# A nanobody against a Pseudomonas DUF3630 protein

The surface to picture is largely helical: a small hydrophobic patch with acidic and basic side chains around it. It belongs to our target, a DUF3630 domain-containing protein from Pseudomonas, and our nanobody was modelled lying across it. Every structure and outcome here is a model prediction, so experiments might tell a different story.

Here is the target sequence: MKQLEFEKVGDINSFFPYLCVYFKGESEPFMDVGISEKGVIEFTFYPSKKNVVLSISQWEELSARAQVFLMAELRNKEFE

And here is the starting nanobody: EVQLVESGGGLVQAGGSLRLSCVASGITISDDYLAWYRQPPGNERDWVATIYEELIHYADSVKGRFTVSRDNAKNTLYLQMNSLEPEDTATYYCWDDAYEIWGQGTLVTVSS

Predicted starting complex, target first:
């Protein structure tokens, strides 16, 4: 089971960046964590030819990282 | 030299406690996203806990038994492990996301 990696990606057309999620060693993300205009976390899973399999530990890690991402981005907007 | 060094591992009986330390040098960790992971023998590295500012999250398997804390004066991340179970046997690693570095790990063995 491959380790998750996270990369923040800016989007000049969006109020918030999004957080791309990769399996270590893969060049394409399988999902991202976004923040809606109302400040709500949104998970977007990308279409793929093969199943995406996450352990319960990976699911918990993803959730924790998304919450940190939301807090950090809301604080960044406060200081703009 | 930039590094993280874990310590405090050892052999402990089930139900016992250990306190792990992760001392940073060459960097300051006070504002960083920090995490504990563990790698059981023969398995992949699993997420254990995260601390970022006042936010602390735990994997369900350790919640209520493990506590993360940070001492900024000592540039050290801690993991207090209580009510240890044999399933907690693993090499424990700390991670600093800002610098993308791991420690060398410290082995915890919980005997039944």
């Amino acid at each position: 089971m491959k380790q998750l990696e996270f990369e923040k990606v800016g989007d000049i057309n969006s109020f918030f960046p999004y957080l791309c999620v990769y399996f270590k060693g893969e060049s394409e993300p399988f999902m991202d964590v976004g923040i809606s205009e109302k400040g709500v976390i949104e998970f977007t899973f990308y279409p793929s030819k093969k199943n995406v399999v996450l352990s319960i530990s990976q699911w918990e890690e993803l959730s924790a990282r998304a919450q940190v991402f939301l807090m950090a981005e809301l604080r960044n907007k406060e200081f703009e | 030299e930039v590094q993280l060094v874990e310590s405090g591992g050892g052999l402990v009986q089930a139900g016992g406690s250990l306190r792990l330390s992760c001392v940073a040098s060459g960097i300051t960790i006070s504002d960083d996203y920090l995490a504990w992971y563990r790698q059981p023998p023969g398995n992949e590295r699993d997420w254990v806990a995260t601390i970022y500012e006042e936010l602390i999250h735990y994997a369900d398997s350790v919640k209520g038994r493990f506590t993360v804390s940070r001492d900024n004066a000592k540039n050290t991340l801690y993991l207090q492990m209580n009510s240890l179970e044999p399933e907690d046997t693993a090499t424990y690693y700390c991670w600093d996301d800002a610098y993308e570095i791991w420690g060398q790990g410290t082995l915890v063995t919980v005997s039944s």

We number sequentially along each chain, without an antibody numbering scheme. At the start, the nanobody's framework covered the target's E60, E61 and A64. CDR2 reached across to Q67, V68, M71 and R75, while CDR1 and CDR3 met at R65. A script chose the substitutions, always in the nanobody, and each design was built on the running best and compared with it.

## 1. D97→V

Our calculations indicated that D97→V strongly disfavored complex formation. D97, in CDR3, had formed a salt bridge with the target's R65, and with valine there was no reliable pose. Valine cannot pair with a charge, which probably explains the loss.

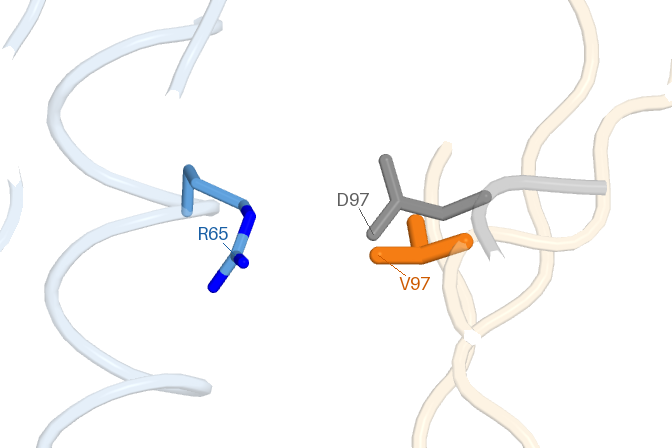
D97→V beside R65, with the old side chain in gray, the new one in orange and the target in blue. Throughout, dashed lines are the polar contacts of just the one model drawn; the text goes by what most predictions agree on, which may be fewer bonds.

## 2. Y52→V

With Y52→V, the complex was predicted to be far less stable. This CDR2 tyrosine had rested against the target's V68 and M71, and the variant could not be placed with confidence. Valine is hydrophobic too, but presumably too short to replace the ring.

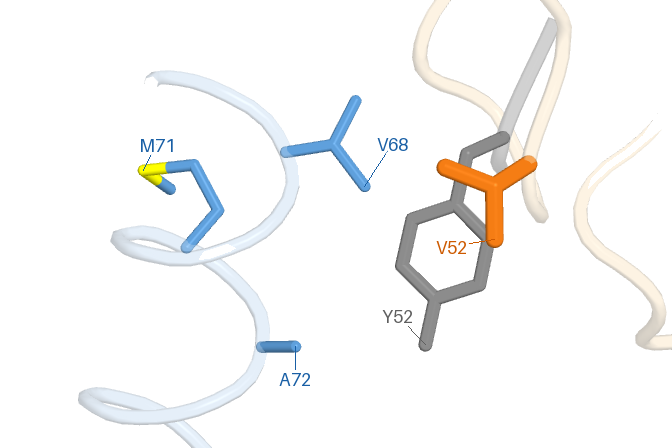
Y52→V with the target's V68, M71 and A72.

## 3. Y52→N/A59→P

Per the model, Y52→N/A59→P probably lowered affinity sharply. No convincing pose emerged. Asparagine put a small polar group where the ring had covered the target's V68 and M71. Proline restricted the backbone at a CDR2 position that had only grazed the target's E60. Either could have been responsible.

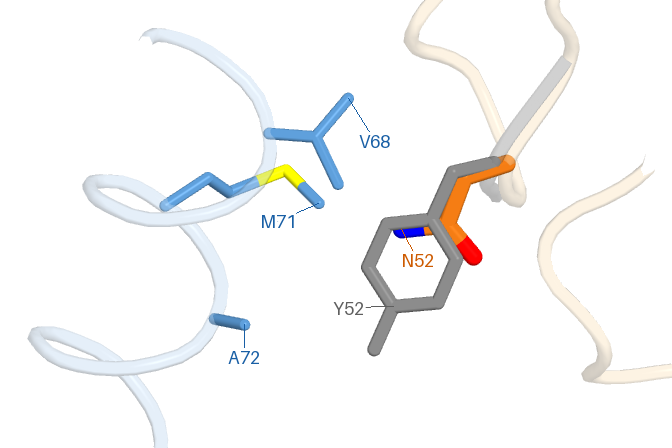
Y52→N, laid onto the earlier design's pose, with the target's V68, M71 and A72.

## 4. E54→Y/L55→R

The computed effect of E54→Y/L55→R on binding was severely detrimental, and the pose became uncertain. In CDR2, E54 had paired with the target's R75, and L55 had lain against V68 and M71. Removing an acid and adding a base so near an arginine plausibly hurt.

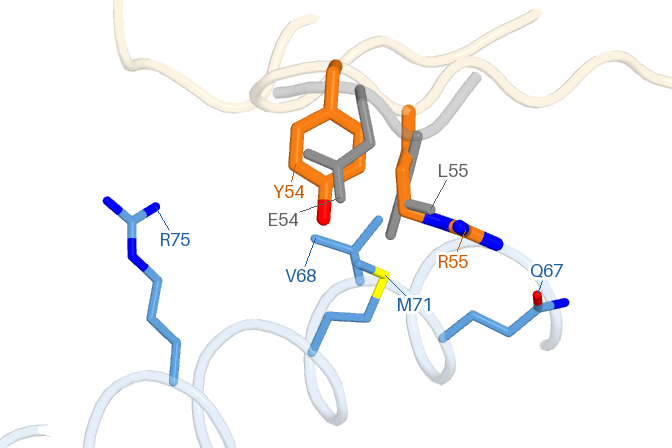
E54→Y/L55→R with the target's Q67, V68, M71 and R75.

## 5. L55→S

Introducing L55→S increased the predicted affinity, and this became the running best. Notice that serine only brushed the target's V68 and M71, where leucine had packed against both. The contacts don't explain the gain, though a smaller residue may have let the loop settle more comfortably.

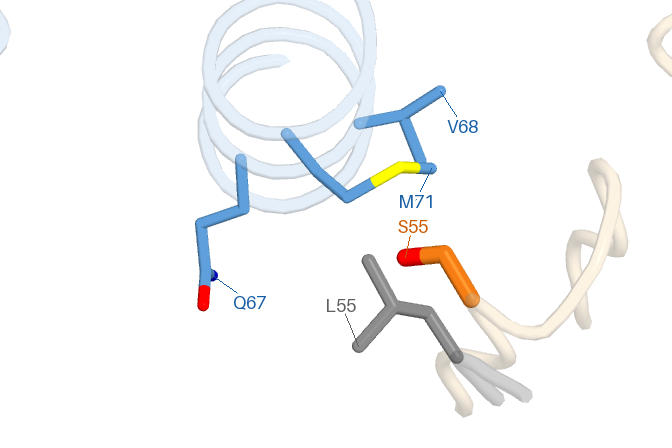
L55→S with the target's Q67, V68 and M71.

## 6. S55→M/W95→T

Our calculations indicated that S55→M/W95→T weighed heavily against the complex. Methionine restored packing on the target's V68 and M71, but the binder's Y52 lost M71, perhaps through crowding. Position 95, in CDR3, had no lasting target contact either way, although removing a tryptophan could have disturbed the nanobody itself.

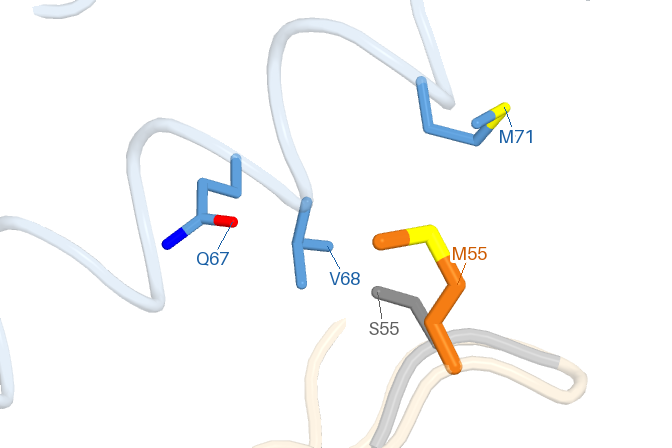
S55→M with the target's Q67, V68 and M71.

## 7. Y52→V/H57→W

Once the binder acquired Y52→V/H57→W, the modelled complex was much less stable. In CDR2, H57 had touched the target's A64 and Q67, and tryptophan added V68 and M71. But valine at 52 kept only V68, and the binder's E54 lost its salt bridge to R75. Since Y52→V had already been costly alone, we can't blame the tryptophan.

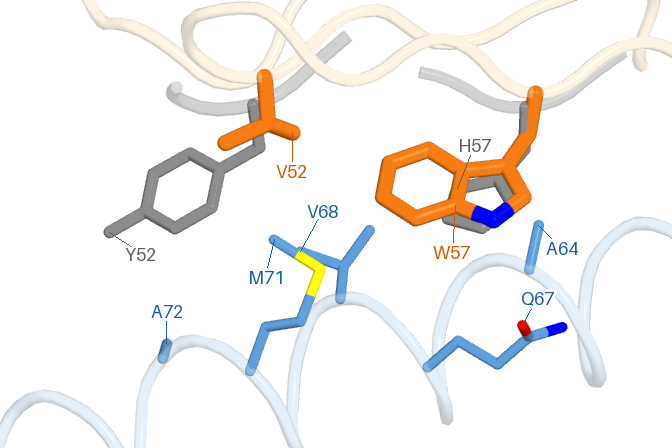
Y52→V/H57→W with the target's A64, Q67, V68, M71 and A72.

## 8. S55→T/A59→V

Per the model, S55→T/A59→V probably weakened binding a great deal. Threonine settled against the target's M71, and valine against its S57. Meanwhile, the binder's D46 lost contact with that serine, W47 lost its backbone hydrogen bond to it, and E54 let go of R75. The extra bulk may have shifted the nanobody.

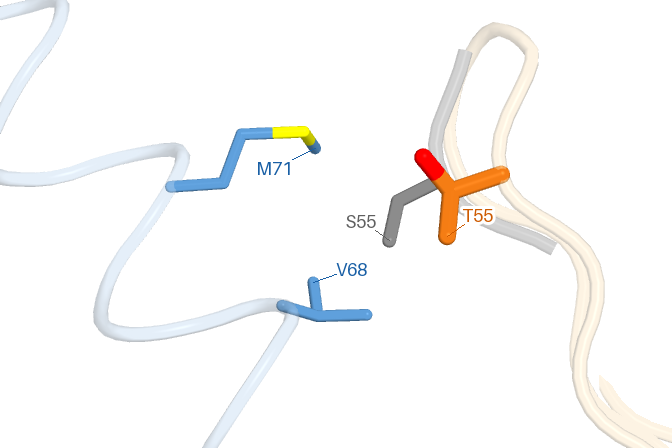
S55→T with the target's V68 and M71.

## 9. E53→H

The predicted effect of E53→H on binding was about neutral, so the running best stayed. This CDR2 glutamate had formed a salt bridge with the target's R75, whereas histidine made no lasting contact. That bridge seemed dispensable, perhaps because the neighboring E54 could pair with the same arginine.

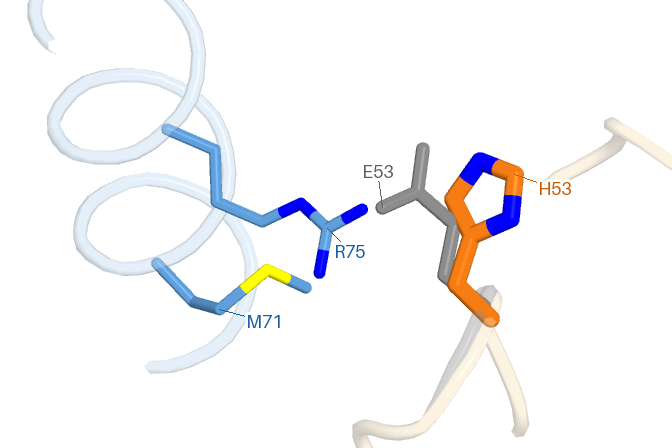
E53→H with the target's M71 and R75.

## 10. E53→V/D97→Q

Introducing E53→V/D97→Q decreased the computed affinity. Valine hardly reached the target's R75, and glutamine traded the salt bridge with R65 for a hydrogen bond. Position 53 had just tolerated losing its acid, so the missing charge at 97 was the likelier cause.

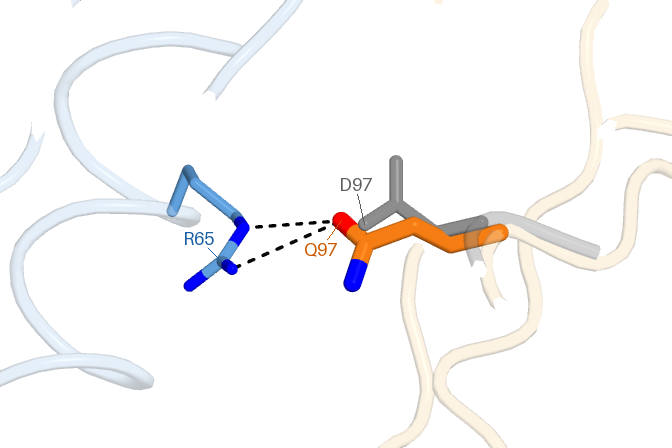
D97→Q with the target's R65.

## 11. Y33→D/D97→Q

Our calculations indicated that Y33→D/D97→Q strongly disfavored binding. Y33, in CDR1, had leaned on the target's R65 and V68. Aspartate gave up that packing for a salt bridge to R65, which Q97 also touched and hydrogen-bonded. The binder gained contacts at the target's M71 and R75 but lost those at S57. Apparently, an acid at 33 could not stand in for one at 97.

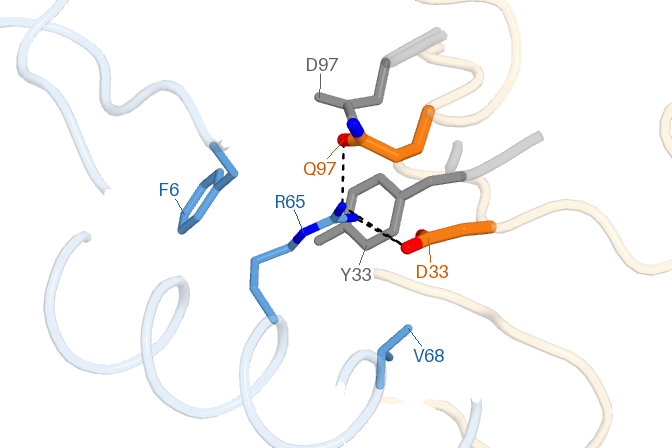
Y33→D/D97→Q with the target's F6, R65 and V68.

## 12. E54→G/D97→N

With E54→G/D97→N, the complex was expected to be far less stable. The salt bridges from these positions to the target's R75 and R65 vanished, and neither replacement held a contact. The binder's Y52 also slipped off M71. Asparagine has nearly aspartate's shape, which hints that charge mattered, though glycine may also have loosened CDR2.

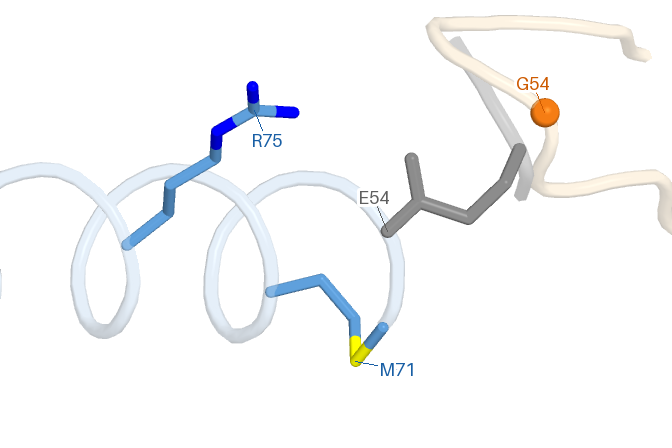
E54→G with the target's M71 and R75.

## 13. Y33→V/H57→S

Per the model, Y33→V/H57→S probably cut affinity substantially. Valine kept both of tyrosine's partners, the target's R65 and V68, but serine held only A64 and gave up Q67. Elsewhere, the binder gained packing at M71 and R75, while its D46 left the target's S57. The missing ring at binder position 57 was a plausible cause.

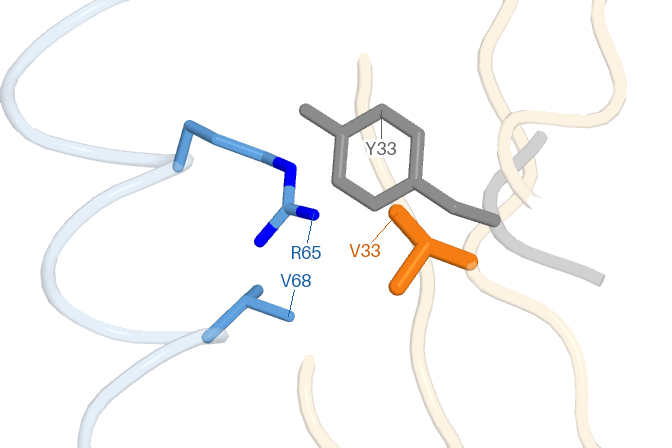
Y33→V with the target's R65 and V68.

## 14. E54→S/S55→I

The modelled effect of E54→S/S55→I on binding was very unfavorable. Serine lost the bridge to the target's R75. Isoleucine packed against V68 and M71, and, as with methionine earlier, the binder's Y52 lost M71. Crowding is one reading, but Y52 had also slipped in design 12, with no change at 55.

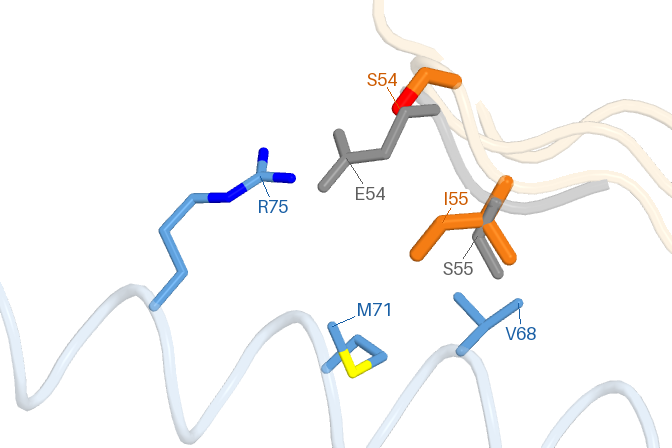
E54→S/S55→I with the target's V68, M71 and R75.

## 15. Y33→S/H57→F

Introducing Y33→S/H57→F raised the predicted affinity, giving us a new running best. Phenylalanine kept histidine's contacts with the target's A64 and Q67 and added V68 and M71, while serine at 33 only skimmed V68. The binder's R45 gained the target's Q3 and S55 settled on M71, although D46 and W47 lost their holds on the target's S57. A nonpolar ring probably suited this patch, but neither substitution was tested alone.

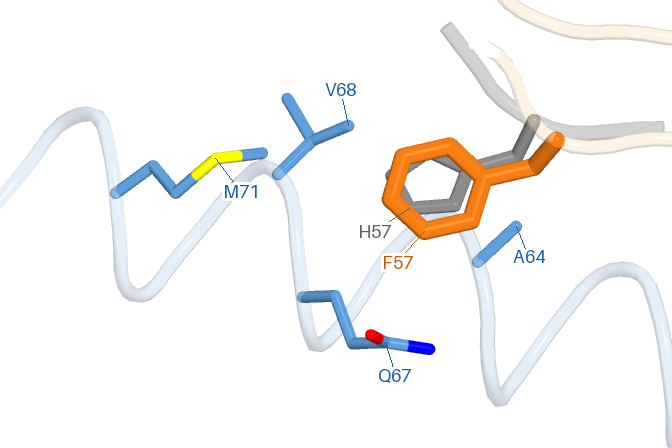
H57→F with the target's A64, Q67, V68 and M71.

## 16. Y52→D/E53→D

Our calculations indicated that Y52→D/E53→D set complex formation far back. Both aspartates formed salt bridges with the target's R75. However, Y52 had by now covered V68, M71 and A72, and aspartate kept only V68. Position 53 also stopped packing against R75. An extra charge pair seemed a poor exchange for hydrophobic coverage.

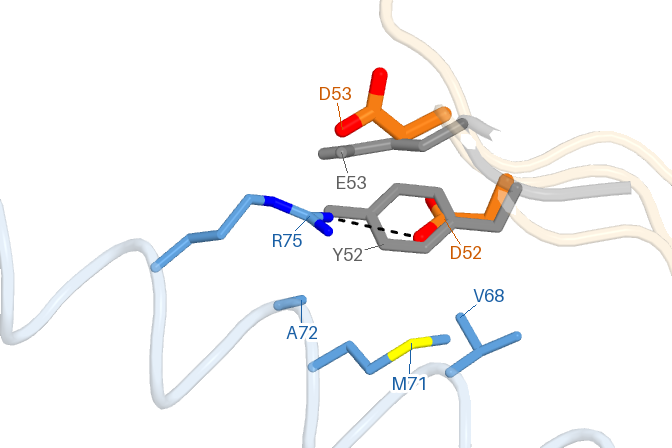
Y52→D/E53→D with the target's V68, M71, A72 and R75.

## 17. Y52→N/F57→Y

Given Y52→N/F57→Y, the predicted complex was much less stable, with no trustworthy pose. The two original rings had shared the target's V68 and M71. Losing Y52 was the likelier problem, given its history, so we learned little about the added hydroxyl at 57.

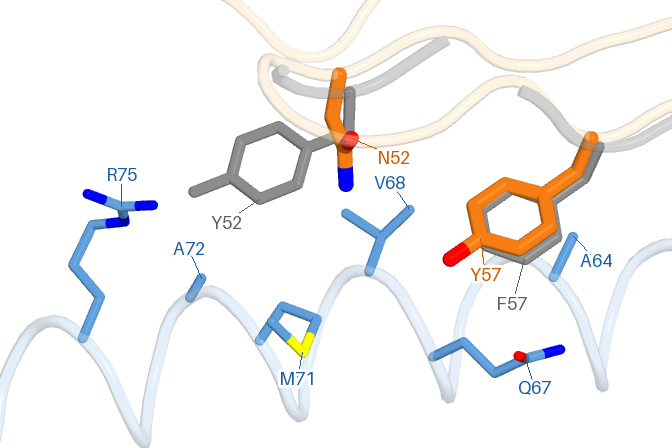
Y52→N/F57→Y with the target's A64, Q67, V68, M71, A72 and R75.

## 18. S55→T/E100→K

Per the model, S55→T/E100→K probably boosted affinity, and it became the running best. Threonine kept serine's contact with the target's M71. In CDR3, E100 had made no lasting contact, whereas lysine hydrogen-bonded to the backbone of the target's F6, despite lying near the like charge of R65. That bond may have helped, though we can't separate the two substitutions. Threonine's presence here also cast suspicion on A59→V in design 8.

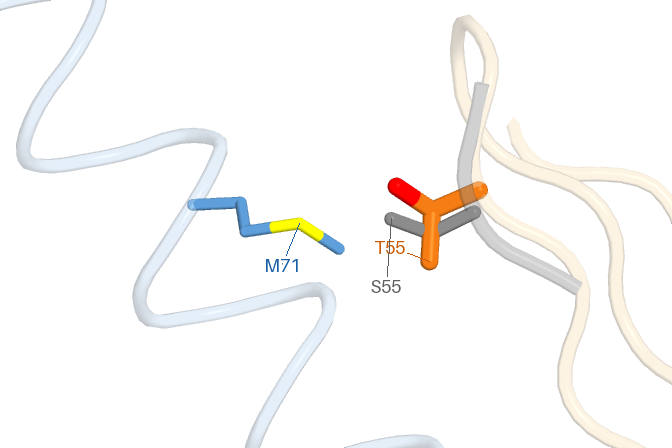
S55→T with the target's M71.

## What this target wants

Design 18 was the best overall, with a confidently modelled interface and far better predicted binding than the start. It carried Y33→S/L55→T/H57→F/E100→K.

Here is its sequence: EVQLVESGGGLVQAGGSLRLSCVASGITISDDSLAWYRQPPGNERDWVATIYEETIFYADSVKGRFTVSRDNAKNTLYLQMNSLEPEDTATYYCWDDAYKIWGQGTLVTVSS

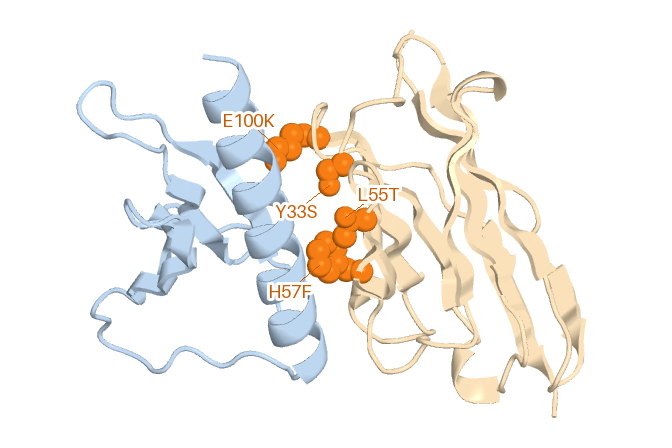
The final complex, with the target in pale blue, the binder in pale orange and side chains that differ from the start as orange spheres.

So, what did the predictions favor? At the center, they favored two aromatic rings, Y52 and F57, over the target's V68 and M71, with a small serine or threonine beside them at 55. They favored an acid at 97 facing R65, and accepted a small residue at 33 and a lysine at 100 reaching the backbone of F6. The unchanged framework supplied the rest, notably Y37 hydrogen-bonding to the target's E61 and W47 lying across E60, E61 and A64.

The target's R75 was less clear. The acid at binder position 53 seemed optional. Every design replacing E54 fared much worse, but each carried a second substitution, and neither bridge featured in the final interface.

The predictions argued against shrinking Y52, neutralizing D97 and, more tentatively, putting bulk at 55 or altering A59. Added contacts alone were no promise of better predicted binding.